Client: What surface does the binder cover? My target is an NAD/NADP transhydrogenase alpha subunit-like protein from Azospirillum, possibly a single domain of it.

Target: MKTFILSDDAMGRPSAVLPAPTTTFTIVLSPGQAKMAPVPTGARVVLFSASAPFWARIGETAAVPTADVLDGNGPEANPVARALEGASLIGLAAASACAVSLSFYR

Starting minibinder: SNSLREKYRILKKMMAIAKKYDSKEFKKLYRQLKSLADQFEAEFKKDEGSDSPNEKRMLEALFEALKRKFMKLMRKAQ

Predicted structure:
């Protein structure tokens, strides 16, 4: 698992790019399916990428919303990057067939 | 596969025990245990020739994580 640190430019300064991930999980969701993915030990950051729209929650189960969720516990639609803050799992759900790539950094 | 079915039986027992408690922590754990049980059931429906070692390792990792949470909450409830 690589550290979440920007790569240096030719002048030794942080660039706008991360190194390629070495710790990736792919989670395949059928239409309407929800799954949990484990967080690997020592991971502090996760990057998401997916083949279709999906919903996620860090440290909790996720579901595709079917009504308004106004209690502050709604899932995130299509998150890009999140701090894990000690979470041990990620909840995922999708309305359509979806493959979610999870890239983990220290 | 026998190892996964044994873990599933333990998972169902943890669900039954967790359901008896009314705390927010046990309610959250029950939702996670139920979600994992659904993932195990989906794995059991696959053909015997469909070996899924990465999915089995994922299910085992989730099981161990939730078992640790269960044991921690049970110690606090005593």
């Amino acid at each position: 698992m690589k550290t979440f640190i920007l790569s240096d430019d030719a002048m030794g300064r942080p660039s706008a790019v991360l190194p390629a991930p070495t710790t990736t999980f792919t989670i395949v969701l059928s239409p309407g399916q929800a799954k949990m993915a484990p967080v690997p030990t020592g991971a502090r950051v996760v990057l998401f990428s997916a083949s279709a729209p999906f919903w996620a929650r860090i440290g909790e189960t996720a579901a595709v919303p079917t009504a308004d969720v106004l209690d502050g516990n709604g899932p995130e639609a299509n998150p890009v990057a999140r701090a894990l803050e000690g979470a041990s799992l990620i909840g995922l759900a999708a309305a359509s067939a979806c493959a979610v790539s999870l890239s983990f950094y220290r | 596969s026998n190892s996964l079915r044994e873990k599933y039986r333990i998972l169902k027992k943890m669900m039954a025990i967790a359901k008896k408690y009314d705390s927010k922590e046990f309610k959250k754990l029950y939702r996670q245990l139920k979600s994992l049980a659904d993932q195990f059931e989906a794995e059991f429906k696959k053909d015997e020739g469909s070996d899924s070692p990465n999915e089995k390792r994922m299910l085992e990792a989730l099981f161990e994580a939730l078992k640790r949470k269960f044991m921690k909450l049970m110690r606090k409830a005593q």

Consultant: Its second and third helices cover the target's strand residues K35 to P38 and L89, along with loop residues G59, E60 and S88. All the structures and binding effects I describe are computed predictions, not laboratory measurements.

Client: Does predicted binding rise after the binder mutation E43I?

Consultant: No, it stays about flat. Neither glutamate nor isoleucine makes steady target contact from this spot on helix 2, which probably explains the indifference.

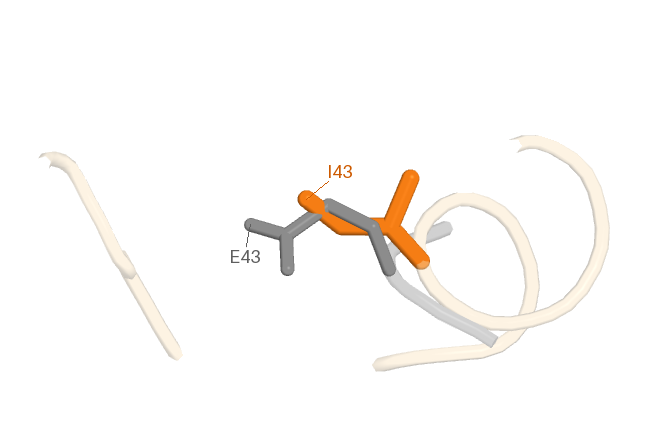
E43I, with no target residue near enough to draw; close-ups show old side chains in gray, new ones in orange and target residues in blue. Each close-up shows one of several predicted models, with close polar atoms joined by dashes; the description keeps to bonds found in a majority of the models.

Client: Does K69F weaken or strengthen the modelled association?

Consultant: It weakens it greatly. K69, on helix 3, hydrogen-bonds to the target's S88. Phenylalanine cannot, and the variant has no reliable placement. Its bulky ring may also suit this polar spot poorly.

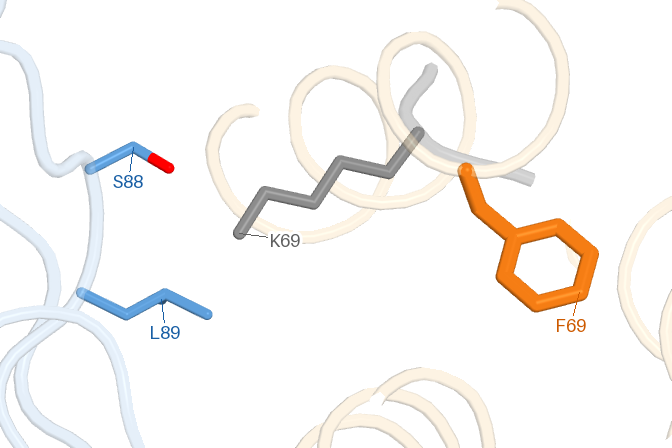
K69F beside target residues S88 and L89.

Client: True or false: relative to the parent sequence, L66N is predicted to favor binding.

Consultant: False; it strongly disfavors it, leaving the binding mode uncertain. L66, on helix 3, only grazes the target's M36 and L89, so direct contacts explain little. Leucine may support the binder's own helical packing better than polar asparagine.

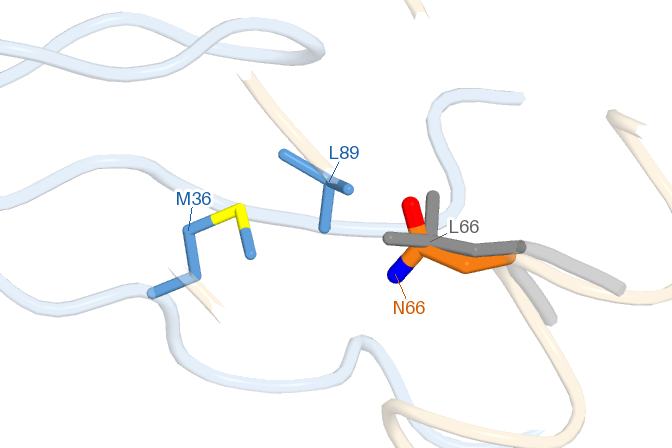
L66N near target residues M36 and L89.

Client: Does computed binding rise after Q32H/L62D?

Consultant: No, it falls sharply, and no dependable complex emerges. In the parent, Q32 on helix 2 rests against the target's M36 and L89 and hydrogen-bonds to its G59 backbone. L62 on helix 3 covers the target's M36, A37 and P38. Burying a charge there is probably costly, but the two mutations cannot be separated here.

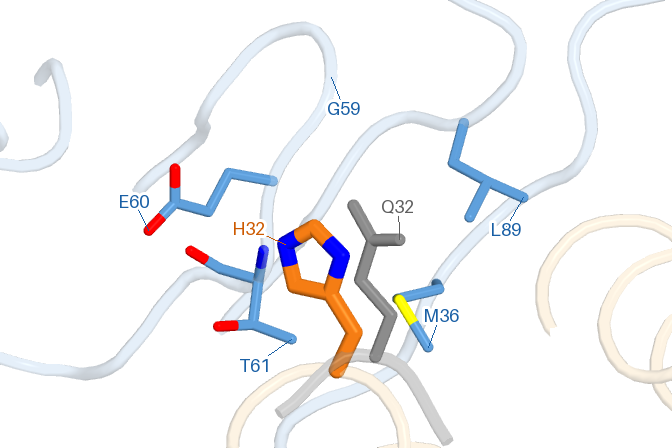
Q32H with target residues M36, G59, E60, T61 and L89.

Client: Is K28Q/Q39S expected to weaken or strengthen the association?

Consultant: Weaken it greatly, with no trustworthy pose. Both sit on helix 2. K28 lies against the target's E60 and hydrogen-bonds to its G59 backbone, while Q39 lies along the target's K35 and hydrogen-bonds to its M36 backbone. Losing lysine's charge, glutamine's reach or both could be responsible.

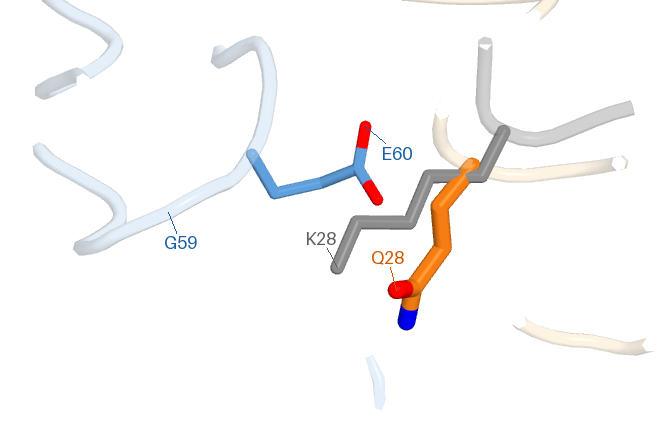
K28Q beside target residues G59 and E60.

Client: True or false: S35V/A42D would favor predicted binding.

Consultant: True, and it becomes the parent sequence. On helix 2, S35 touches only the target's M36, whereas valine also reaches its K35 and T61, plausibly filling the space better. A42 has no steady contact, but aspartate hydrogen-bonds to the target's Q33. Either mutation may account for the gain. Elsewhere, the binder's Q32 trades the target's L89 for T61, and the hydrogen bonds from its K28 and K69 drop out.

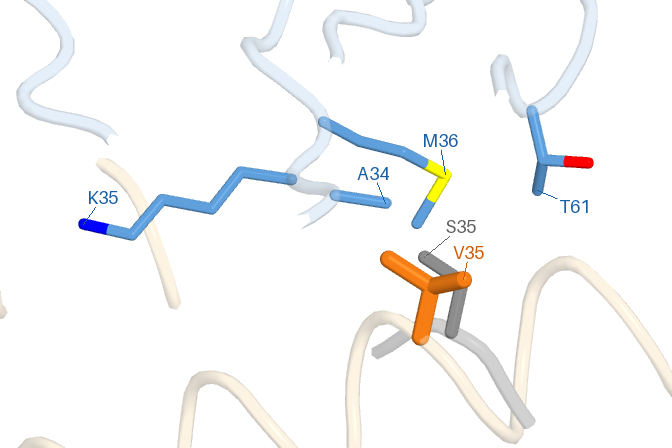
S35V among target residues A34, K35, M36 and T61.

Client: Does modelled binding rise after Q32H alone?

Consultant: No, it falls. Histidine keeps the target's M36 and T61 and adds E60 and L89, but its hydrogen bond goes to the T61 backbone instead of G59. I infer that flexible glutamine fits better than a rigid ring, despite the ring's wider contact.

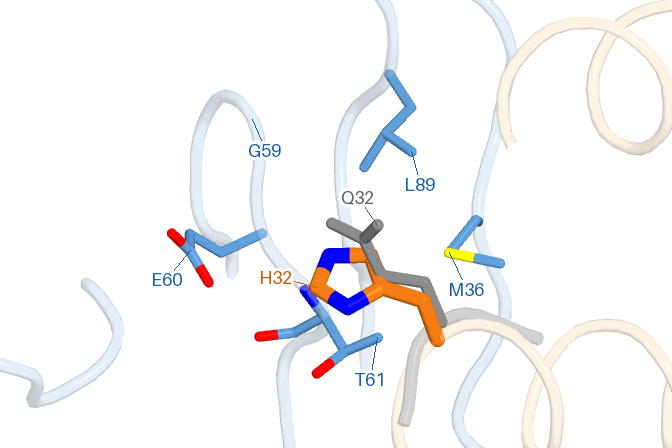
Q32H with target residues M36, G59, E60, T61 and L89.

Client: Does L36Y/Q39D weaken or strengthen the computed association?

Consultant: It weakens it severely, and the binder's position becomes uncertain. L36, on helix 2, merely brushes the target's M36, and tyrosine might crowd it. Aspartate is shorter than Q39 and cannot donate a hydrogen bond, so it may lose the link to that residue's backbone. Neither explanation is isolated.

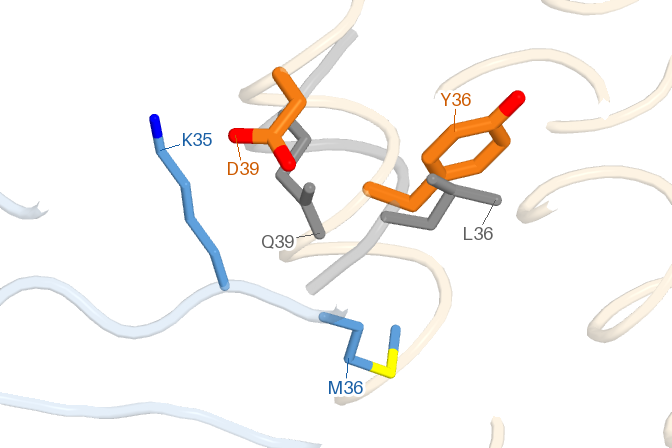
L36Y/Q39D beside target residues K35 and M36.

Client: True or false: L62Y is expected to favor binding.

Consultant: False; it disfavors it. Tyrosine keeps the target's M36 but leaves A37 and P38 for T61 and L89, and the binder shifts. Its V35 and L36 gain contacts, but its Q32 loses the target's M36 and G59, and its K28 leaves E60 and nears the target's like-charged R57. The ring seems too large for leucine's place.

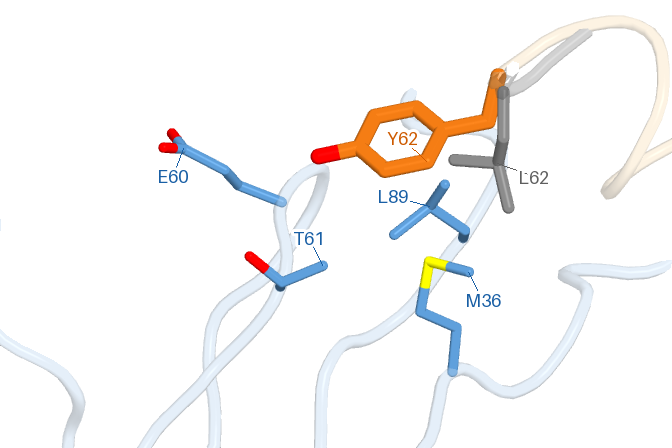
L62Y with target residues M36, E60, T61 and L89, the old binder laid onto the new pose.

Client: Does predicted binding rise after L62T?

Consultant: No, it falls steeply. Threonine only skims the target's M36, A37, P38 and L89. The binder's A65 and L66 now meet L89, which apparently cannot make up for a side chain too short and polar to cover the patch.

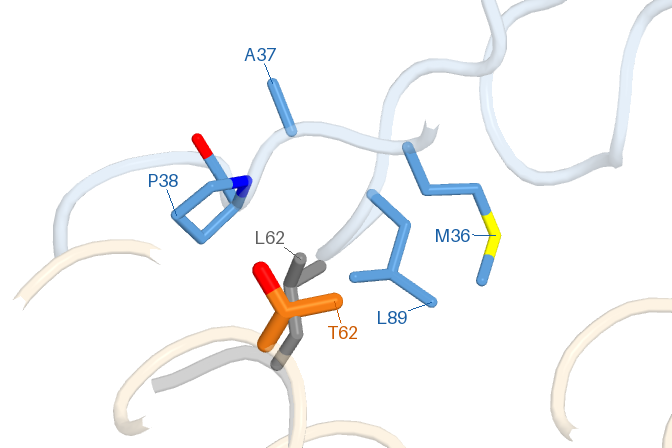
L62T facing target residues M36, A37, P38 and L89.

Client: Does A65I weaken or strengthen the modelled association?

Consultant: It strengthens it, so it joins S35V/A42D in the parent sequence. A65, on helix 3, scarcely reaches the target's S88, while isoleucine nestles against both S88 and P38. The added nonpolar bulk probably fills a gap, outweighing a lost salt bridge between the binder's K28 and the target's E60.

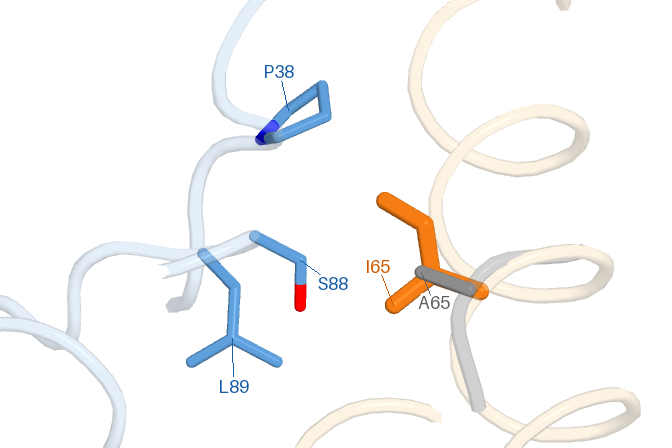
A65I with target residues P38, S88 and L89.

Client: True or false: L62K would favor computed binding.

Consultant: False; it heavily disfavors it, with no convincing pose. Lysine likely brings a charge onto the nonpolar target patch of M36, A37 and P38 that leucine covers.

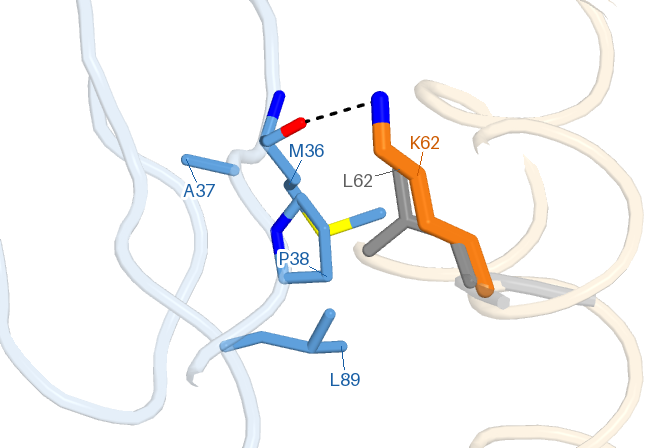
L62K facing target residues M36, A37, P38 and L89.

Client: Is binding expected to rise after E43I/P53S?

Consultant: No, it stays essentially flat. Position 43 on helix 2 and position 53 on helix 3 make no lasting target contact before or after.

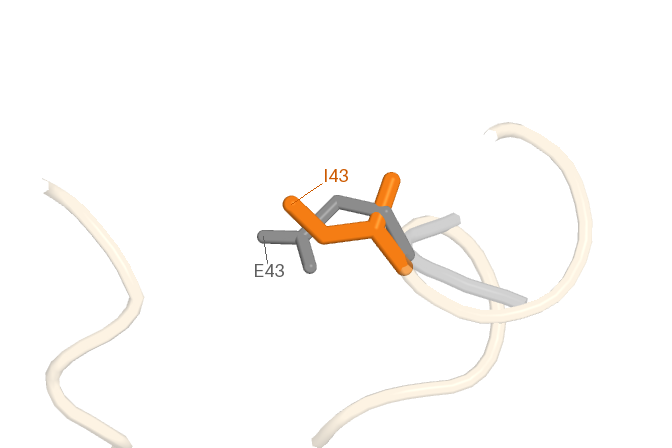
E43I, with no target residue close enough to show.

Client: Does D47P/S52T weaken or strengthen the predicted association?

Consultant: Neither, to any clear degree. Both lie in the binder's loop between those helices, and neither the old nor the new residues steadily engage the target.

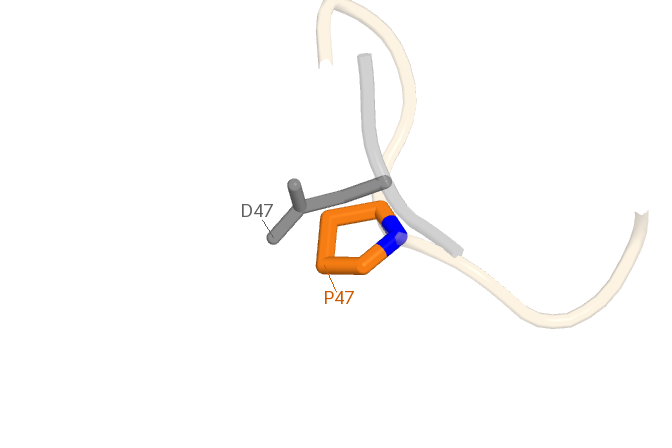
D47P, with no target residue within drawing range.

Client: True or false: D47P alone would favor modelled binding.

Consultant: False; it is practically unaffected. Still without steady target contact, the loop seems to tolerate losing a charge and gaining a rigid proline.

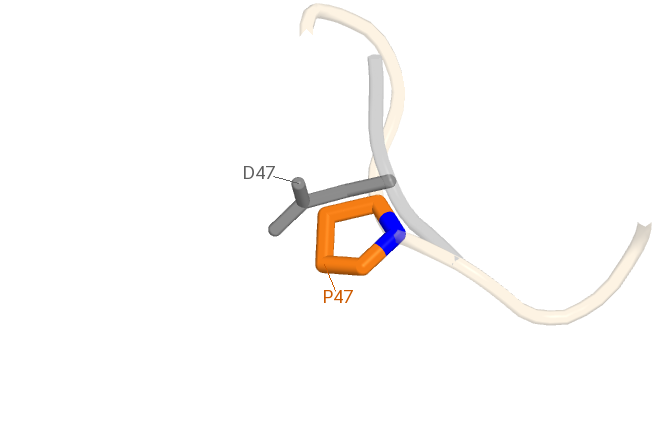
D47P on its own, with no target residue nearby to draw.

Client: Does computed binding rise after A61E/L62Y?

Consultant: No, it drops sharply, and no credible pose remains. A61, on helix 3, sits against the target's P38, next to L62. Glutamate may add unwelcome size and charge there, but L62Y is already unfavorable in an earlier parent, so the blame is hard to divide.

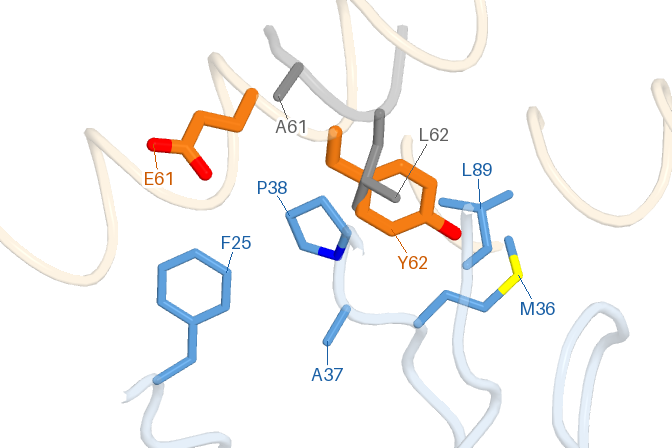
A61E/L62Y with target residues F25, M36, A37, P38 and L89.

Client: Which design is best overall?

Consultant: S35V/A42D/A65I, which has a confidently modelled interface and is predicted to bind far better than the start. In its model, the binder's K28 and K69 again hydrogen-bond to the target's G59 backbone and S88.

Final sequence: SNSLREKYRILKKMMAIAKKYDSKEFKKLYRQLKVLADQFEDEFKKDEGSDSPNEKRMLEALFEILKRKFMKLMRKAQ

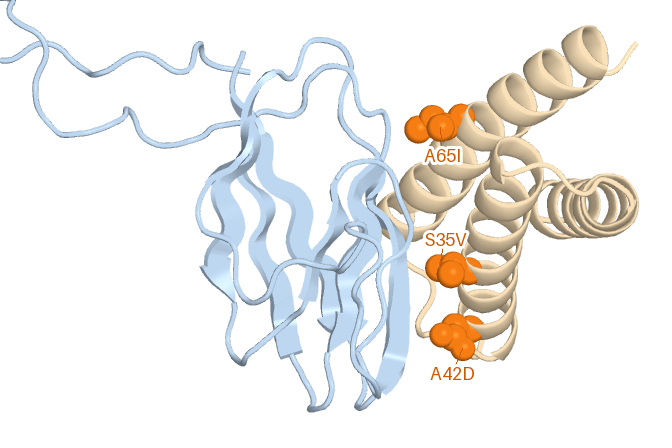
The final complex, with the target pale blue, the binder pale orange and side chains that differ from the start as orange spheres.

Client: What does this target want from a binder?

Consultant: The predictions favor well-fitted nonpolar side chains over the target's M36, A37 and P38. Binder position 62 prefers leucine to the larger, smaller and charged replacements tried, and position 65 prefers isoleucine to alanine. The binder's M58 and A61 also cover P38, and its V35, favored together with D42, covers M36.

Around that patch, they favor keeping the binder's polar links: K28 and Q32 to the target's G59 backbone, R31 in a salt bridge with E60, Q39 to the M36 backbone, D42 to Q33 and K69 to S88. Of these, only Q32 and K69 have support from single mutations.

They argue against histidine at binder position 32, phenylalanine at 69 and asparagine at 66, and against the pairs K28Q/Q39S, L36Y/Q39D and A61E/L62Y. The mutations tried at 43, 47, 52 and 53 make little predicted difference.